Researcher: The target is a RelE/ParE family toxin from a type II toxin-antitoxin system of Cytophagales: MEKEETREYQVEFTPLSRYYFYEVLEYLYGLYPIGRAEQLADELEGMAQGLNYLPHRGKKEKWLSGREREYRFLLFNRTKRADIKIIYYIQENEGKVYVTDFFPTEMDIDKITGRSS

The starting binder is a nanobody: QVQLQESGGGLVQAGGSLRLSCAASGRTLSLYIMGWFRQAPGKEREFVTAIKYIDGSTNYADSVKGRFTISRDNAKNTAYLQMNSLKPEDTAVYYCAGGRLRRLTSEEDVKYWGQGTQVTVSS

Modelled complex:
């Protein structure tokens, strides 16, 4: 029996999030052999796409509190260096999740507020 | 998980023009390079052109420079190939190609292939 609470969402990537994902790819390709970097890239994209299911599970992003939109994140922690926040918000009336950033946690936190407008 | 669909191929007389389109669908987040390869009968598939999503920069094989122009509509995830001053030597199946890497000049760099569209240039 399919339940109403297991709603499927459509995941959308903003243009800025695509730009930041590109920067993450360049970073991974600089750290790892191409085969490993490709695997990590696939896993990161897959984790972001997995927001089509139960997107409320992400933690609220406190550095973006007070915005009109409620920003949340998932944490990609498969690298040996900085984790990467997948930052998003949920548009419940559209059944959509908008991914707005791929943010390395070692980056200056002040940049998070300028990137997720 | 990316699908590439070409369109716009056909038969044209030498000196004519055609415009090819390649629409990408599916998980296109990391589709940063789109381009075209071609394969004439009995020959190996060869690079024609590519365009980068990030800065719009382009690269062309010497045989098509000045005659072919690649462009990309980022909102539609669609690449276009305008082919002018066509020659019988341009007759080939044209394949859309996509990838993540900064360059797309070798088949080894291609992550996604289209089905191909026939371009035939008659004398």

Where do they meet?

Modeller: On a mostly helical face of the target. F21, Y22, L25 and Y29, with F13 and F102 from the strands, offer nonpolar surface, flanked by R18 and the acidic E38, D42 and E45. Numbering runs sequentially along each chain, without an antibody scheme. All structures and outcomes here are model predictions, and experiments might show otherwise.

Researcher: The first step is Y53D in CDR2, where the tyrosine rests against target R18. What happens?

Modeller: It is predicted to weaken binding greatly. D53 forms a salt bridge with R18 and meets target Y22, but the nanobody repositions, and its T28 and L29 lose their backbone hydrogen bonds to R18. The new charge pair probably cannot repay that disturbance.

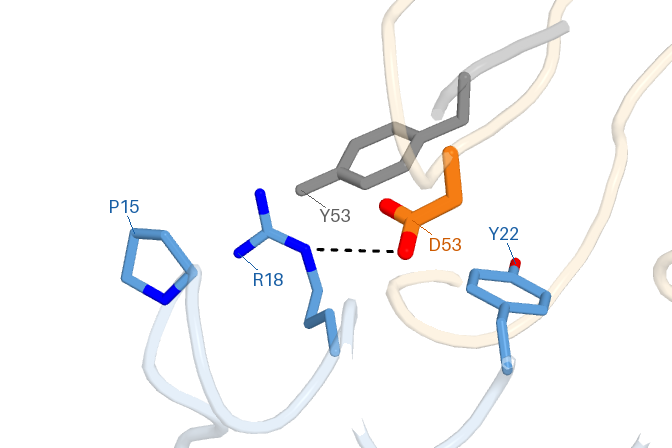
Y53D near target P15, R18 and Y22, with the old side chain gray, the new one orange and target residues blue. The close-ups each come from a single predicted structure, whose polar contacts are dashed; the discussion ignores those that don't recur across predictions.

Researcher: What about R100K in CDR3? The arginine lies against target L25 and A41 and forms salt bridges with E38, D42 and E45.

Modeller: That is a poorer predicted binder. Lysine still contacts E38 but keeps only the D42 salt bridge and leaves L25 and A41. It seems to cover this patch less well than the broader arginine, despite equal charge.

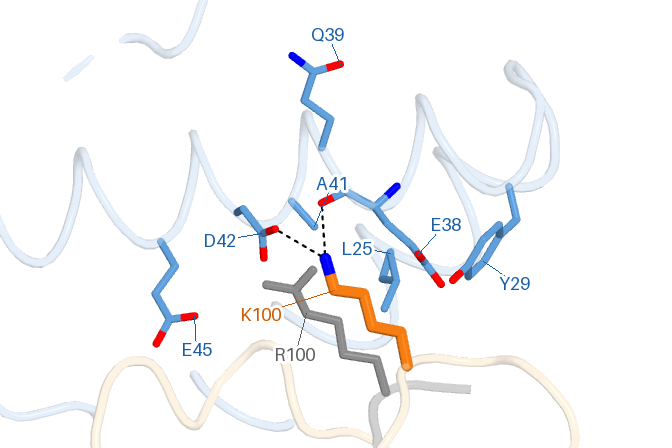
R100K with target L25, E38, A41, D42 and E45.

Researcher: In CDR1, Y32 touches target F21, Y22 and L25 and hydrogen-bonds to the backbone of R18 and Y22. How does Y32P fare?

Modeller: It is expected to reduce affinity. Proline reaches only Y22, and neighbouring loop contacts rearrange. Lost coverage and a constrained backbone could both contribute.

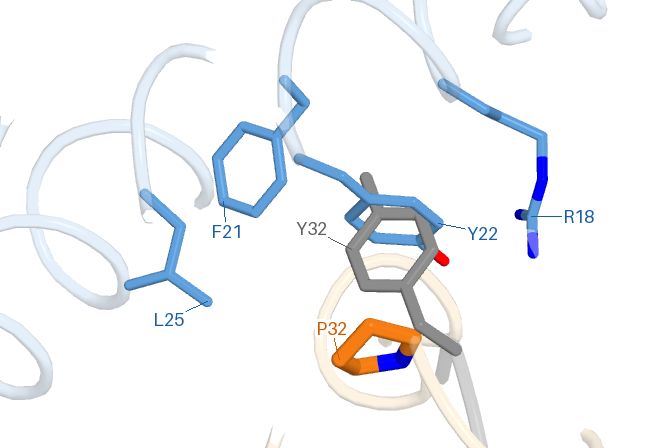
Y32P with target R18, F21, Y22 and L25.

Researcher: And Y32F, at that same tyrosine?

Modeller: This change is predicted to strengthen binding, so it becomes the current lead. The hydrogen bonds go, but the ring keeps target F21, Y22 and L25 and adds contact with R18. The hydroxyl may have cost more to bury than its bonds returned.

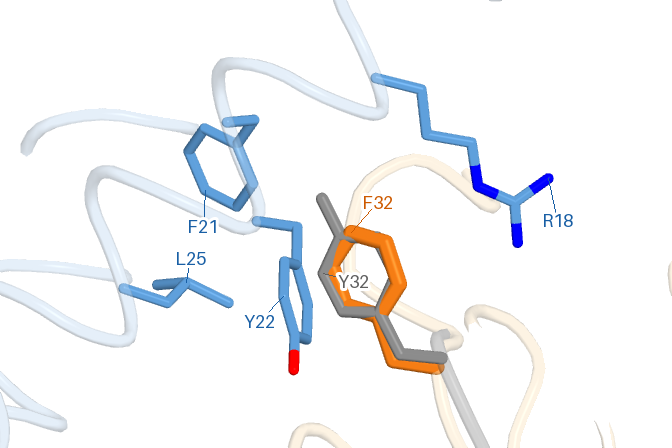
Y32F with target R18, F21, Y22 and L25.

Researcher: In the current lead, L101 of CDR3 sits against target Y22, L25, E26 and Y29. What does L101K do?

Modeller: It is predicted to diminish binding sharply. Lysine leaves those residues and only grazes target I34 and E38. A charged tip is probably a poor substitute for leucine on this largely nonpolar surface, even with acids nearby.

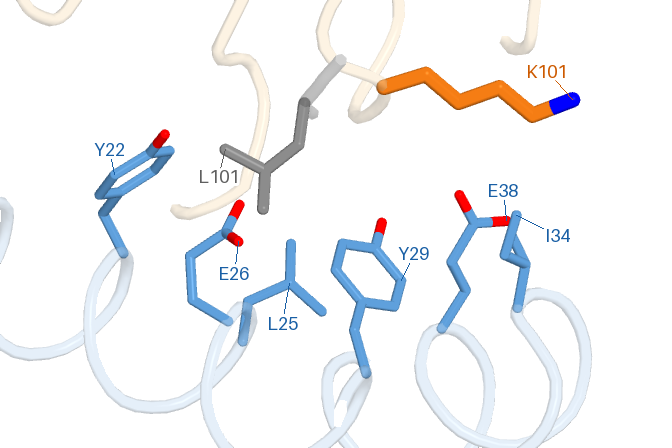
L101K with target Y22, L25, E26, Y29, I34 and E38.

Researcher: Next is L29T in CDR1. The leucine nestles among target F13, R18, F21, E45 and F102.

Modeller: The variant is a poorer predicted binder. Threonine hydrogen-bonds to E45 and, through its backbone, to R18, but of the phenylalanines it retains only F13. It is likely too short and polar to fill this aromatic pocket.

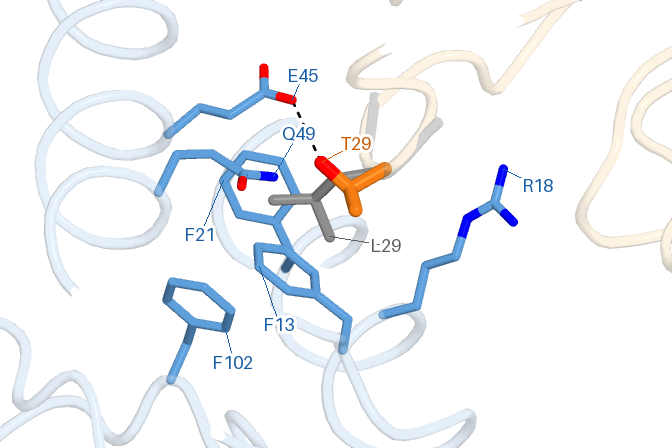
L29T with target F13, R18, F21, E45 and F102.

Researcher: Suppose F32Y and L101V come together. F32 contacts target R18, F21, Y22 and L25, while L101 covers Y22, L25, E26 and Y29.

Modeller: Affinity is expected to fall. Y32 now meets only target Y22, and V101 merely brushes Y29. Restoring tyrosine undoes the earlier gain, so valine's own share is uncertain, though it appears to lack leucine's reach.

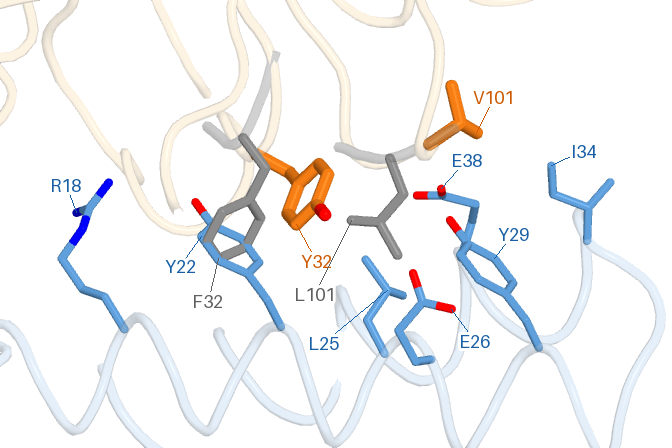
F32Y and L101V with target R18, Y22, L25, E26 and Y29.

Researcher: How about L31Y with F32D? L31 makes a backbone hydrogen bond to target R18, and F32 lies over the F21, Y22 and L25 patch.

Modeller: Together they are predicted to weaken binding substantially. Y31 only skims R18, and D32 hardly reaches R18 and F21. Losing both the hydrogen bond and the ring's coverage may explain it, but the two effects cannot be separated.

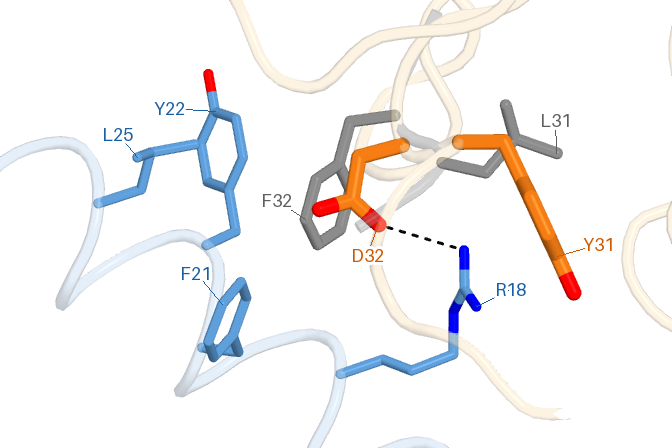
L31Y and F32D with target R18, F21, Y22 and L25.

Researcher: Now F32P with R100Y, replacing the ring on that patch and the arginine paired with target E38, D42 and E45.

Modeller: This is a much poorer predicted binder. Y100 spreads across target F21, L25, E38, A41 and D42, with hydrogen bonds to D42 and Y29, but without the salt bridges. P32 holds only Y22, and binder L31 loses its bond to R18. Proline was unfavorable before and may be again, although this step does not isolate it.

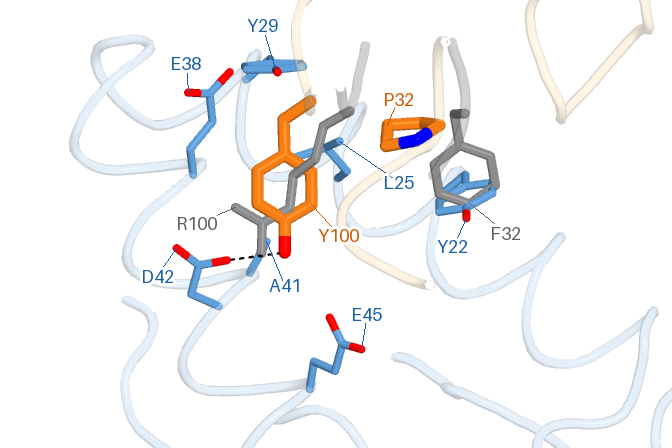
F32P and R100Y with target Y22, L25, Y29, E38, A41 and D42.

Researcher: What of T28R plus Y53T? Both old residues engage target R18, T28 by a backbone hydrogen bond and Y53 by side-chain contact.

Modeller: The pair is expected to reduce affinity. R28 lies against target Q49, while T53 touches Y22 and bonds to R18 through its backbone. The nanobody settles differently, and its L29 loses target F13 and R18. Either change might be unsettling that pocket.

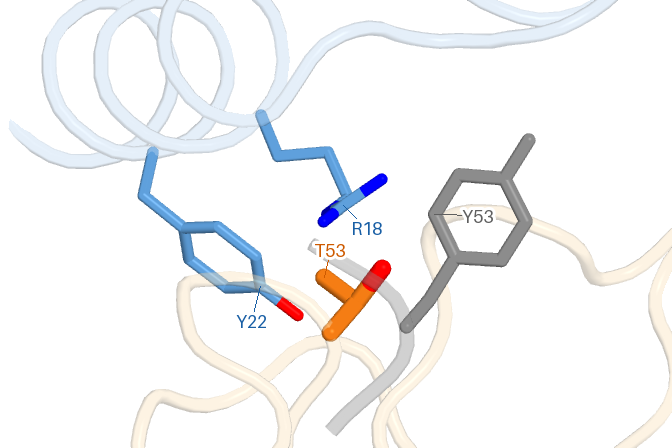
Y53T with target R18 and Y22, the old binder laid onto the new pose.

Researcher: Take F32A and L101Y. Both old side chains contact target Y22 and L25, with L101 extending to E26 and Y29.

Modeller: Binding is predicted to diminish. A32 keeps just Y22, and Y101 sits against target Y29 and I34. Neither now covers L25, a plausible cost, though neither change can be blamed alone.

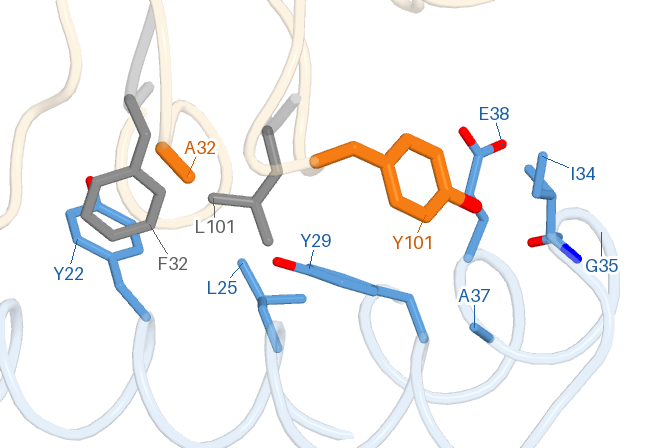
F32A and L101Y with target Y22, L25, Y29 and I34.

Researcher: Back at the tyrosine resting on target R18, what does Y53V give?

Modeller: A poorer predicted binder. Valine finds no lasting contact with the target, and binder F32 also loses touch with R18. Given the aspartate result too, a large ring seems to suit this arginine better than a short side chain, charged or not.

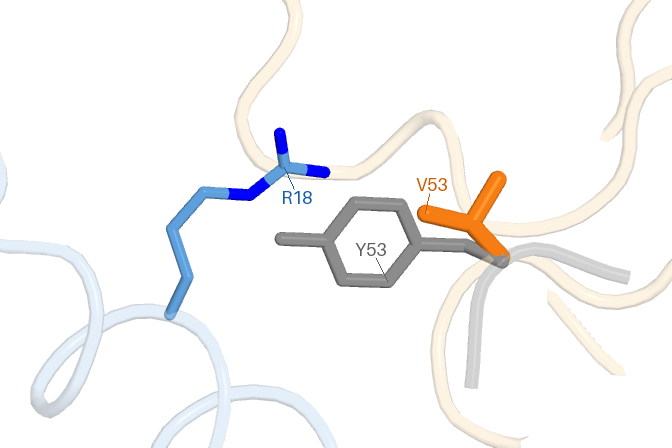
Y53V with target R18.

Researcher: And I54V with L101N? I54 in CDR2 touches target Y22, and L101 spans Y22, L25, E26 and Y29.

Modeller: These changes are predicted to weaken binding. V54 retains Y22, whereas N101 keeps only Y29, adding a backbone hydrogen bond to it. The shrunken footprint at 101 is the more visible loss, but valine may contribute.

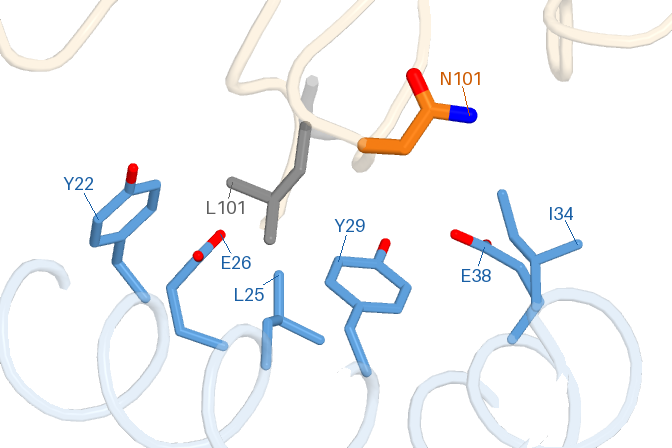
L101N with target Y22, L25, E26 and Y29.

Researcher: What if F32P joins R100K, replacing the ring beside target F21 and the arginine in the acidic patch?

Modeller: Expected affinity drops steeply. P32 touches target Y22 and L25, and K100 contacts E38 and Y29 but forms a salt bridge only with D42. Binder T28 and L31 lose their backbone bonds to R18. Each residue was unfavorable alone in the starting design, so the costs may accumulate.

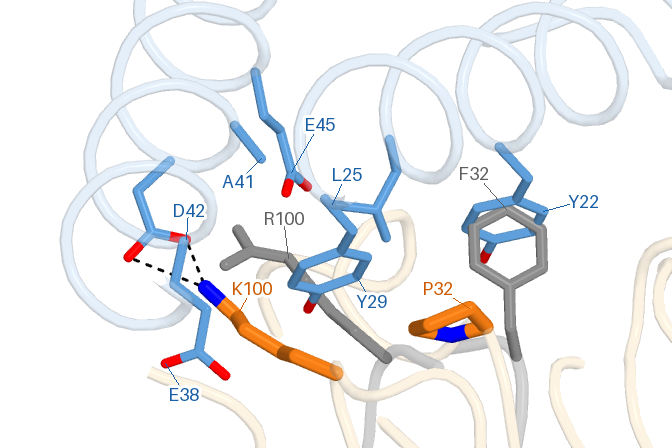
F32P and R100K with target Y22, L25, Y29, E38 and D42.

Researcher: T28S removes just a methyl from the residue whose backbone bonds to target R18. What follows?

Modeller: It is predicted to diminish binding. Serine loses that bond and makes only glancing contact with target E45 and Q49. The nanobody moves, taking its L29 away from F13 and R18. Threonine's branching perhaps helps shape the loop.

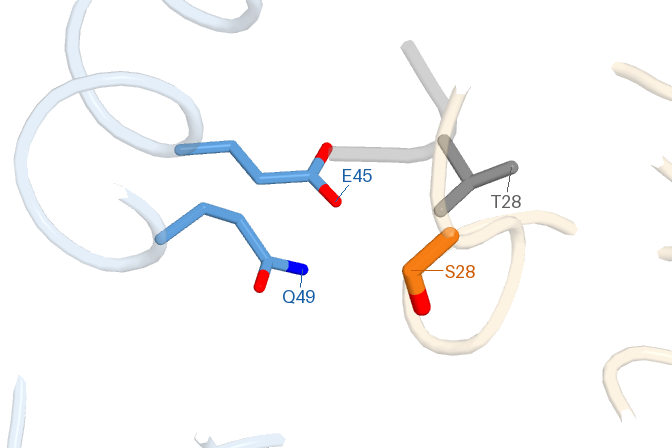
T28S with target E45 and Q49, the old binder laid onto the new pose.

Researcher: Consider L29I with F32L. L29 occupies the pocket of target F13, F21 and F102, and F32 contacts R18, F21, Y22 and L25.

Modeller: That makes a far poorer predicted binder. I29 keeps all the leucine's partners, while L32 retains only Y22 and L25. The contacts hardly explain so large a drop, though isoleucine's different branching might fit badly.

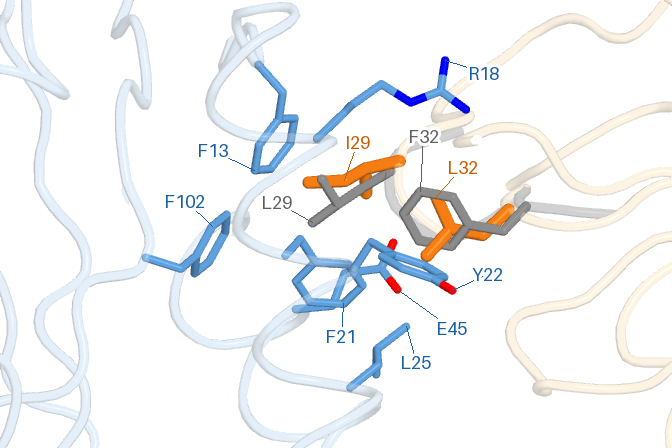
L29I and F32L with target F13, R18, F21, Y22, L25 and F102.

Researcher: What about F32E with R100Y? Again, F32 covers target R18, F21, Y22 and L25, and R100 pairs with E38, D42 and E45.

Modeller: This combination is predicted to boost binding and becomes the current lead. E32 touches only target Y22. Y100 lies along L25, E38 and D42 and hydrogen-bonds to D42. CDR1 gains backbone bonds, from T28 to target E45 and from L29 to Y22, which may help offset the lost salt bridges. With Y100 present, glutamate clearly outdoes proline at 32, but neither change appears alone, and the contacts explain the gain only partly.

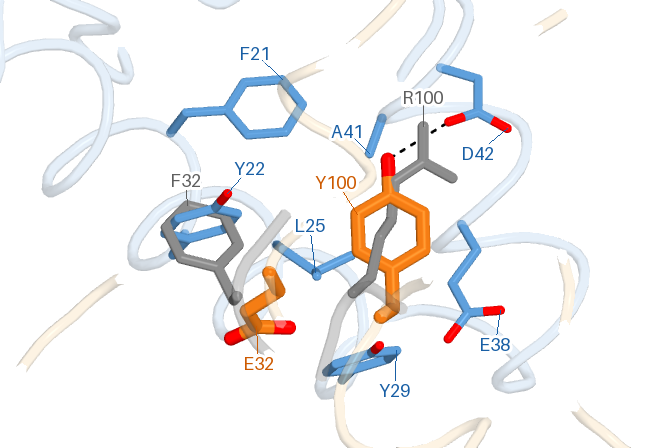
F32E and R100Y with target F21, Y22, L25, E38 and D42.

Researcher: From that lead, how does L29Q fare? The leucine still fills the pocket of target F13, F21 and F102, with backbone bonds to Y22 and E45.

Modeller: It is expected to reduce affinity severely. No reliable binding arrangement emerges, so glutamine's contacts are unknown. As with threonine, a polar side chain probably suits this pocket poorly.

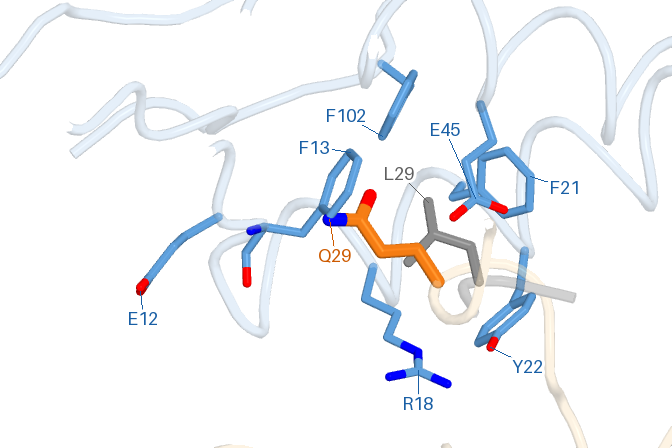
L29Q with target F13, R18, F21, E45 and F102, the variant laid onto the earlier design's pose.

Researcher: Which design comes out best overall?

Modeller: The one carrying Y32E and R100Y relative to the start, reached by way of F32. It is a better predicted binder than the starting nanobody, and its interface is modelled with confidence: QVQLQESGGGLVQAGGSLRLSCAASGRTLSLEIMGWFRQAPGKEREFVTAIKYIDGSTNYADSVKGRFTISRDNAKNTAYLQMNSLKPEDTAVYYCAGGYLRRLTSEEDVKYWGQGTQVTVSS

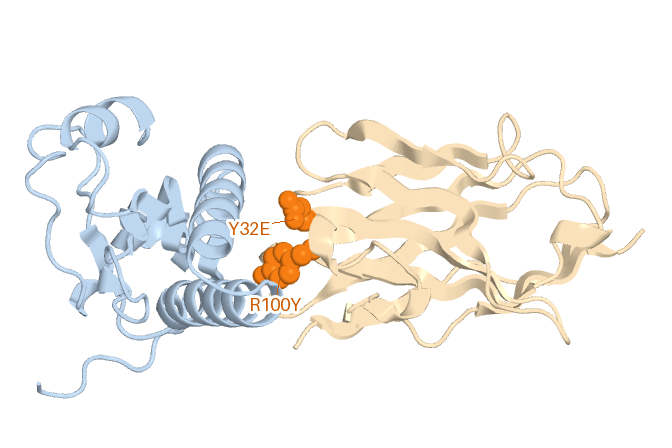
The whole final complex, with the target pale blue, the binder pale orange and side chains that differ from the start as orange spheres.

Researcher: So what does this target want from a binder?

Modeller: The predictions favor leucine at binder position 29, filling the pocket of target F13, F21 and F102. Around target R18, they favor T28 and L31 making backbone hydrogen bonds and an aromatic ring at 53.

Positions 32 and 100 are best judged together. With arginine at 100, phenylalanine is favored at 32, but the best pairing is glutamate at 32 with tyrosine at 100, lying along target L25, E38 and D42. Binder R102, R103 and K111 then supply salt bridges to target E26, E38 and D42. Leucine at 101 is preferred over every replacement tried, although its contacts fade in the final design.

The predictions argue against polar residues at 29, short side chains at 53, proline at 32 and lysine at 100 or 101. They also caution against prizing a new salt bridge or hydrogen bond when it displaces CDR1 or leaves nonpolar surface uncovered.